Substitutions in a nanobody modelled against a DUF4087 protein

The target is a DUF4087 domain-containing protein from Gammaproteobacteria, possibly represented here by a single domain.

Target sequence: MRYLILGLLCTLAFSAMSAEKRCGWLVNPTPANLWLIDGTGTWTISIQGTGFIDEDSMDKMPTIDEKEFVRTNGNYGFSCVCLVVRVDKEKSSIRNIYGGEQLLLKQCLEDPQIHNKMPFPQIHNEMPLR

Starting nanobody (VHH): QVQLVESGGGLVQPGGSLRLSCAASGSVSDIYTMGWYRQAPGEQRESVASMLGPDGARYADSVKGRFTISRDNAKNTVALQMNSLKPEDTAVYYCHALDNIRGSFLRYWGQGTQVTVSS

Predicted complex (target, then binder):
Amino acid sequence: MRYLILGLLCTLAFSAMSAEKRCGWLVNPTPANLWLIDGTGTWTISIQGTGFIDEDSMDKMPTIDEKEFVRTNGNYGFSCVCLVVRVDKEKSSIRNIYGGEQLLLKQCLEDPQIHNKMPFPQIHNEMPLR
Amino acid sequence: QVQLVESGGGLVQPGGSLRLSCAASGSVSDIYTMGWYRQAPGEQRESVASMLGPDGARYADSVKGRFTISRDNAKNTVALQMNSLKPEDTAVYYCHALDNIRGSFLRYWGQGTQVTVSS
């Protein structure tokens, strides 16, 4: 009984430290509010006023091409990305970003695990798809 | 397209104080973070203090309790009050800002201001 519990705790600890690639909707609807919606959930990157992610991780964010970015307000909106991250599953947050790349919007729209998780679903007909 | 201008560097005796100031101009409406890095000769540039909105200050362990960062978001300025200065604080201090545009960040740097804490 005691070895099984101890063995399980050790396994969980190793899993929590791995970096992993996560792909989905990168959402920035307002200043300094930023999260990633992938097939498994919503992962907070930044909340205005708290400074959730470190500056080294901010420097690893991909540059976002306007042609594959859906504007909802001025310079804010959403895009499709893959990020290499370490998450905190208890807080549903991203702890670190090690790199990333922008994808075409259609790549998220055609992914069965994430296409129905698009933010602002009523603007679907206004997106610059093809 | 953010320009940063620092001021307030100089020569000071150990135990003294300096106040650095930095003003941002240009496309400033989307600035997320403002703060200070420093670089001593032969060292890598290191974070000193950062201001993430009105309430979010972070400090390097080596300056906690001695340095205070403050930010005026209306004027897009950031200041660093440096008290109890030590010779190891000698460095070029750089203002920086991070924009938040299109779900990403772009960092801008000032030209740097020399701080020298002698003997």

The site comprises a helical stretch bearing target E55, D56, M58 and D59, strand residues including L34, S46 and F52, and neighbouring loops. Numbering is sequential along each chain and follows no antibody scheme. All structures and binding outcomes are computed, not measured. Each step modifies the parent, the best design up to that point. Substitutions always refer to the binder.

1. Next to the parent, the R58->H/S104->Y variant is predicted to bind far worse. In the parent, R58 in CDR2 only grazes target D54, while S104 in CDR3 hydrogen-bonds to the backbone of target P62. The variant has no reliable pose. Tyrosine may be too bulky to replace a serine so near the target backbone, but the two substitutions cannot be separated, and neither is kept.

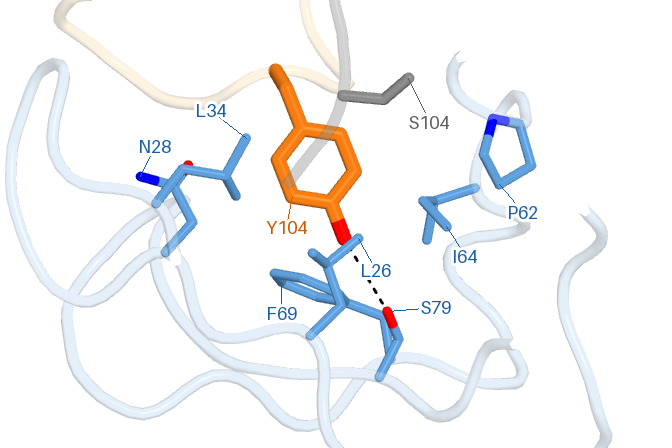
S104->Y near target P62, I64 and F69, with the old side chain in gray, the new in orange and target residues in blue. In every panel, a dashed line is a polar contact in that particular model; the text counts only contacts that most of the models share.

2. Under S50->G/R58->Q, predicted binding is better. Within CDR2, glycine gives up the serine's hydrogen bond to target E55 and only brushes target F52. Q58, however, lies against target G51 and F52 and hydrogen-bonds to the F52 backbone, which suits its neutral amide. The pose shifts, with binder T33 replacing Y37 as a hydrogen-bond partner of target E55. The contacts suggest that glutamine helps, although this step does not isolate it. The variant becomes the parent.

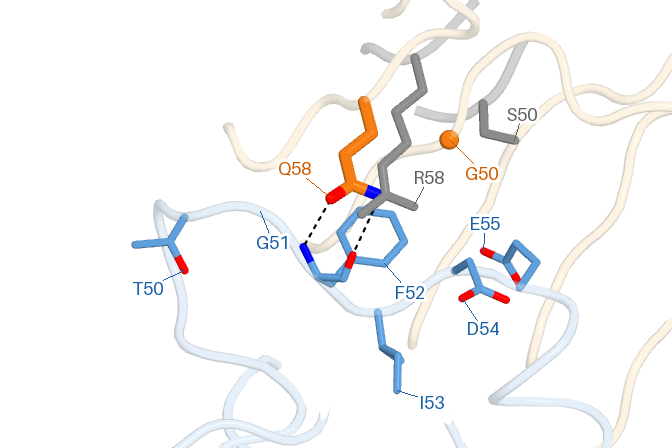
S50->G/R58->Q beside target G51, F52, D54 and E55.

3. Where L98->S is made, predicted affinity falls sharply. L98 in CDR3 rests against target M58, and with serine no dependable complex is modelled. A small polar side chain probably cannot cover the nonpolar methionine as leucine does. Leucine stays.

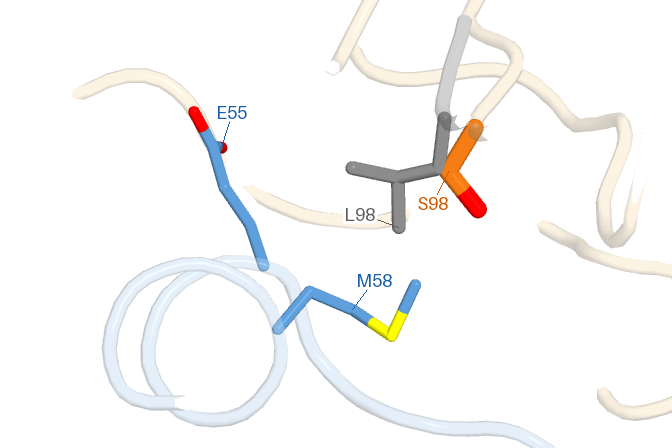
L98->S near target E55 and M58.

4. Against the parent, Y32->W is predicted to leave a much poorer binder. Y32 in CDR1 contacts target L34 and M58 and hydrogen-bonds to target S46. The tryptophan variant cannot be placed with confidence, perhaps because its fused rings exceed the available space. It is discarded.

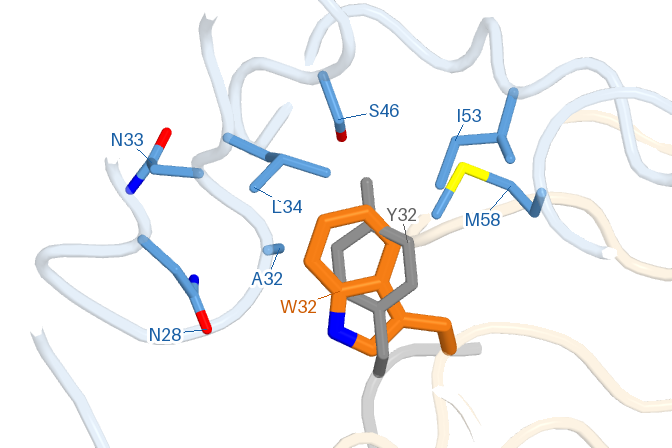
Y32->W among target L34, S46 and M58.

5. In terms of predicted binding, D99->L makes the nanobody far superior to the parent. Neither aspartate nor leucine at this CDR3 position touches the target consistently, so contacts do not explain the gain. Leucine might favor a useful loop conformation, or removing a negative charge might ease the approach to an acidic site. The substitution is carried forward.

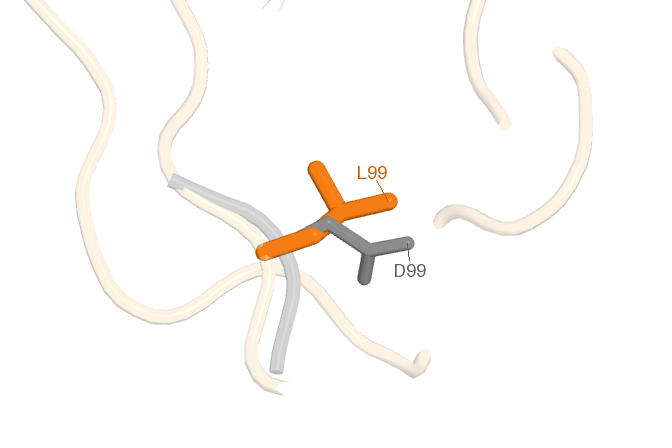
D99->L, with no target residue close enough to be drawn.

6. Compared with the parent, the H96->F variant is expected to bind far worse. H96, at the base of CDR3, sits against target E55, and the variant yields no trustworthy pose. Phenylalanine is somewhat larger and lacks the imidazole's polar nitrogens, so it may fit poorly beside the carboxylate. Histidine is retained.

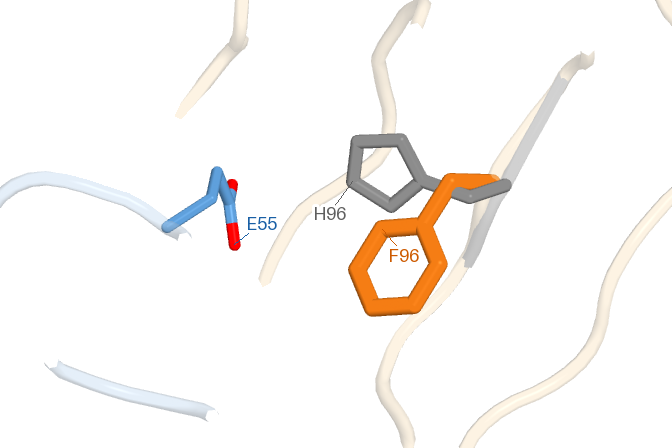
H96->F beside target E55, with the variant laid onto the parent's pose.

7. Under F105->G, computed binding is much worse. The F105 ring in CDR3 meets a hydrophobic patch formed by target L34, M58 and M61. Glycine offers no side chain to fill it and may also loosen the loop, plausibly explaining why the variant's placement is uncertain. The parent stands.

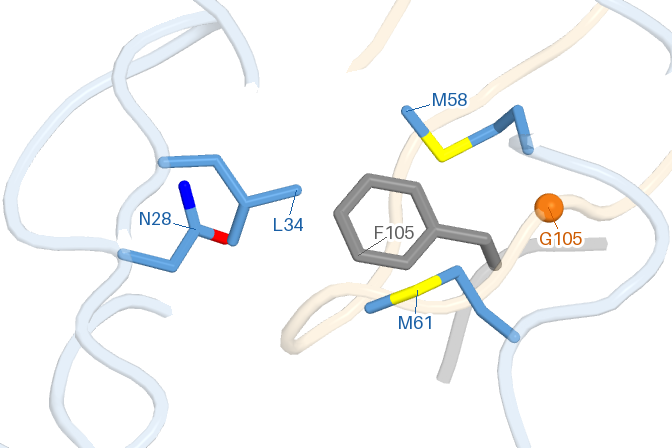
F105->G facing target L34, M58 and M61.

8. Where Y32->F/L98->F is made, predicted affinity drops steeply. F32 loses the hydrogen bond to target S46 and lies against target P31, A32 and M58. F98 keeps the contact with target M58 but extends to E55 and D59, placing a nonpolar ring beside acidic groups. Binder T33 loses its hold on target E55, and Y37 switches its hydrogen bond from target D56 to E55. The larger ring at 98 may disturb this polar network, though the pair alone cannot establish that. Neither substitution is kept.

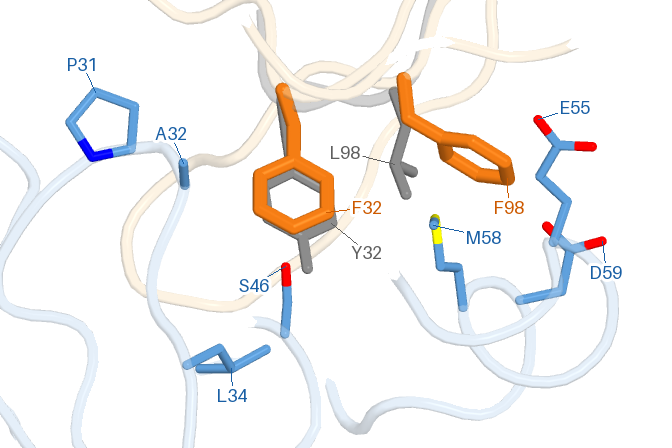
Y32->F/L98->F with target P31, A32, E55, M58 and D59.

9. Relative to the parent, Y32->F/S104->R is predicted to give a far poorer binder. In the parent, Y32 hydrogen-bonds to target S46, while S104 now touches target T63 and hydrogen-bonds to the I64 backbone. No reliable pose emerges for the variant. As in step 1, a large residue replaces S104, which hints at limited room there, but a second substitution again clouds the inference. The pair is set aside.

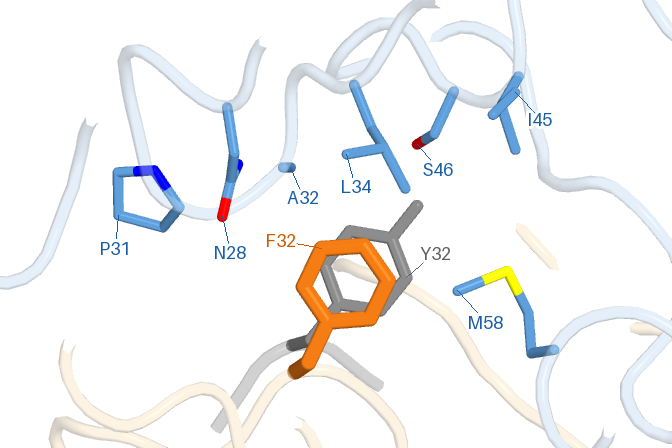
The Y32->F substitution of this pair, near target L34, S46 and M58.

10. For predicted binding, Y32->F alone leaves the nanobody about on par with the parent. The ring trades the hydrogen bond to target S46 and contact with M58 for contacts with P31, A32 and L34. The hydroxyl thus appears dispensable. The losses in steps 8 and 9 therefore probably stem from L98->F and S104->R, alone or in combination with F32. With no clear gain, tyrosine stays.

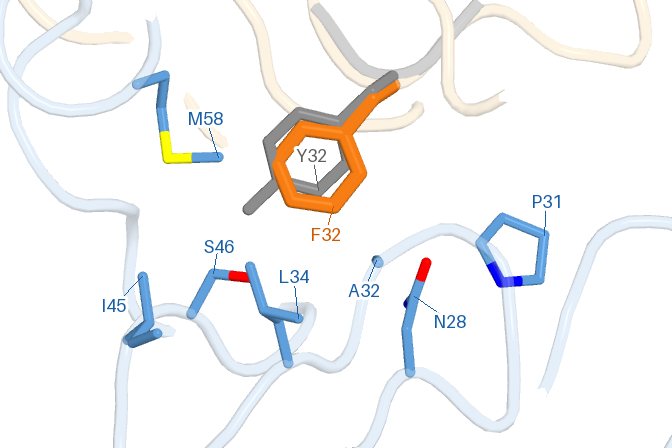
Y32->F among target P31, A32, L34 and S46.

11. Next to the parent, the F105->H variant is predicted to bind much worse. Its pose is unresolved, whereas F105 sits against target L34, M58 and M61. Histidine keeps a ring, but a smaller, polar one. Together with step 7, this suggests that the patch needs both bulk and hydrophobicity. Phenylalanine remains.

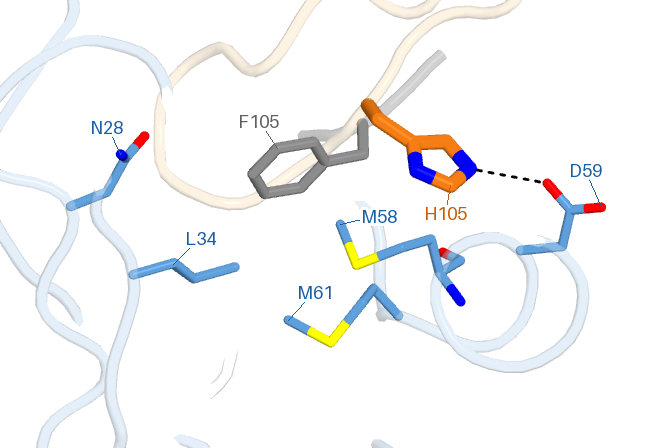
F105->H facing target L34, M58 and M61.

12. Under G50->S, modelled binding is better. Glycine makes only glancing contact with target F52, whereas the restored serine touches target E55 and hydrogen-bonds to it. A small hydroxyl donor seems well matched to this carboxylate. The result also implies that the gain in step 2 comes from R58->Q. This variant becomes the parent.

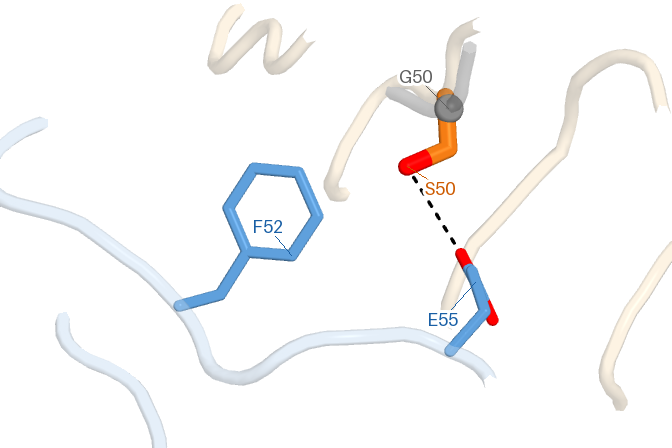
G50->S near target F52 and E55.

13. Where R107->Q is made, expected affinity declines sharply. R107 in CDR3 forms salt bridges with target E55 and D59 and hydrogen-bonds to the E55 backbone. The variant has no well-defined pose. Glutamine is shorter and neutral, so the loss of charge pairing with the acidic helix is a likely cause. Arginine is kept.

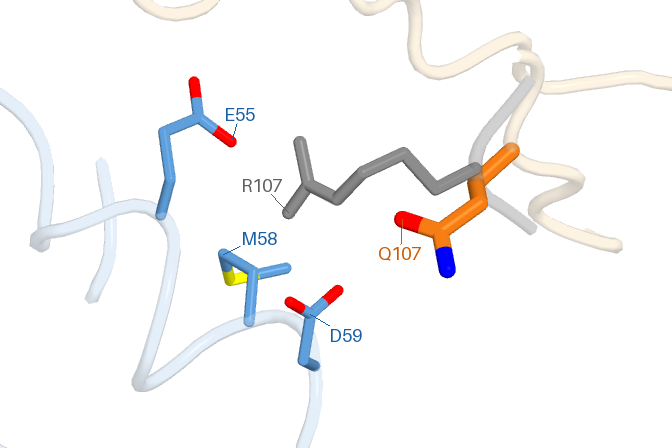
R107->Q near target E55 and D59, with the variant laid onto the parent's pose.

14. Against the parent, P54->Q/H96->K is predicted to leave a poorer binder. P54 in CDR2 skims target Q48, and glutamine finds no lasting partner. K96 forms salt bridges with target E55 and D59, but binder S50 loses its hydrogen bond to E55 and Y37 its bond to D56. Lysine may upset the existing network, or removing proline may alter CDR2. The causes cannot be separated, and neither substitution is adopted.

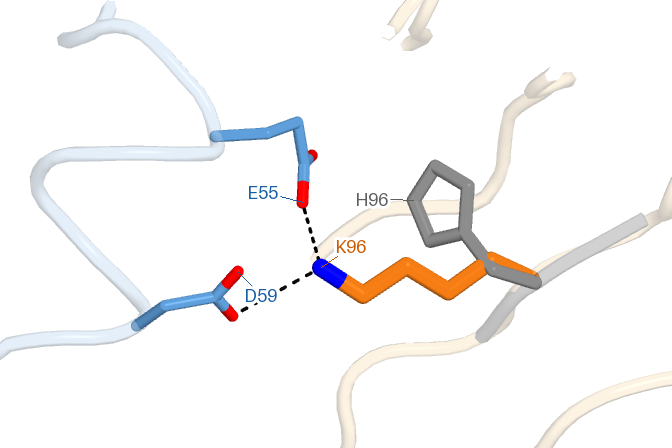
H96->K beside target E55 and D59.

15. In terms of predicted binding, R102->M leaves the nanobody roughly level with the parent. R102 in CDR3 contacts target E66, F69, R71 and N75, forming a salt bridge with E66 but lying near the like charge of R71. Methionine touches only R71 and N75. Losing the attraction and relieving the repulsion may approximately cancel. The parent is unchanged.

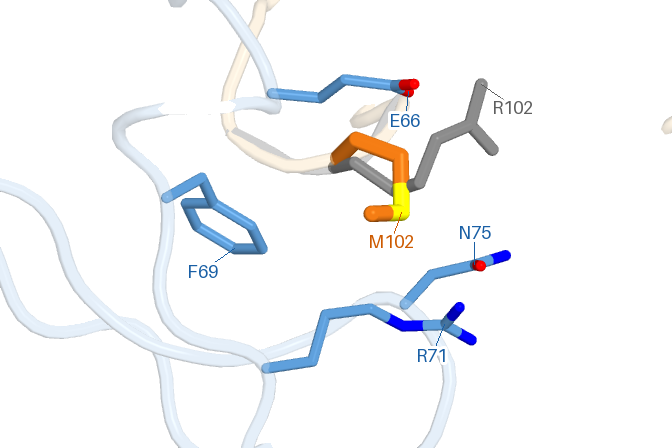
R102->M among target E66, F69, R71 and N75.

16. Beside the parent, the Y32->I variant is predicted to bind far worse. Isoleucine touches only target P31, giving up S46 and M58, and binder R102 loses contact with target F69. Since phenylalanine is tolerated while tryptophan and isoleucine are not, the position seems to need a flat ring of intermediate size. Tyrosine is retained.

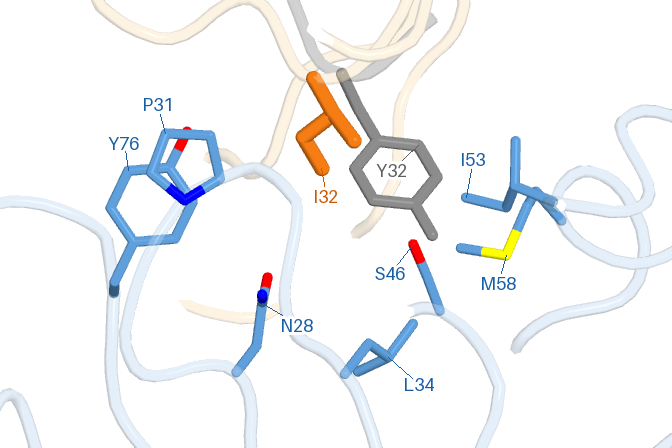
Y32->I near target P31, S46 and M58.

17. Under L52->T, predicted binding is much worse. L52 in CDR2 spans target A32 and F52, while the shorter, more polar threonine reaches only F52. The pose shifts, and binder T33 loses its contacts with target F52 and E55, including the hydrogen bond to E55. Leucine's nonpolar reach probably helps keep these residues aligned. The substitution is not kept.

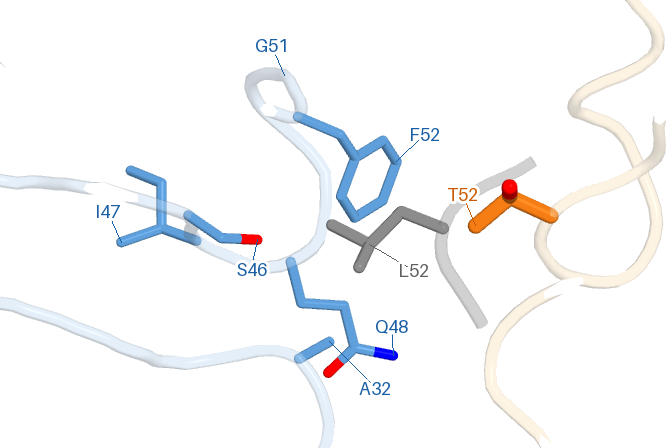
L52->T near target A32 and F52.

The best design is that of step 12, which differs from the start by R58->Q/D99->L. It is predicted to bind far better than the starting nanobody, and its interface is modelled with confidence.

Final sequence: QVQLVESGGGLVQPGGSLRLSCAASGSVSDIYTMGWYRQAPGEQRESVASMLGPDGAQYADSVKGRFTISRDNAKNTVALQMNSLKPEDTAVYYCHALLNIRGSFLRYWGQGTQVTVSS

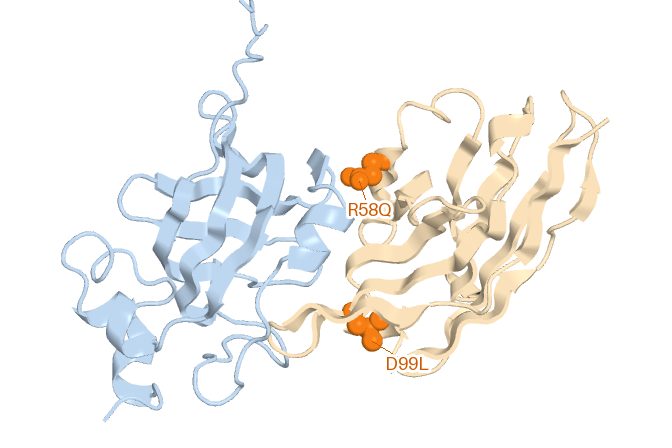
The final complex, with the target in pale blue, the binder in pale orange and side chains that differ from the start as orange spheres.

The predictions favor a binder that covers the hydrophobic surface around target L34, M58 and M61 with phenylalanine at 105, leucine at 98 and tyrosine or phenylalanine at 32. Target E55 and D59 are best met by arginine at 107, with serine at 50, histidine at 96 and threonine at 33 gathered around E55. Near target F52, the models prefer leucine at 52 and a glutamine at 58 that can bond to the backbone. Leucine is favored over aspartate at 99 despite lacking a consistent contact, while 102 accepts arginine or methionine.

The predictions argue against smaller or more polar residues at 52, 98 and 105, tryptophan or isoleucine at 32, phenylalanine at 96 and glutamine at 107. Bulky residues at 98 and 104 also appear unfavorable, although that evidence comes only from paired substitutions.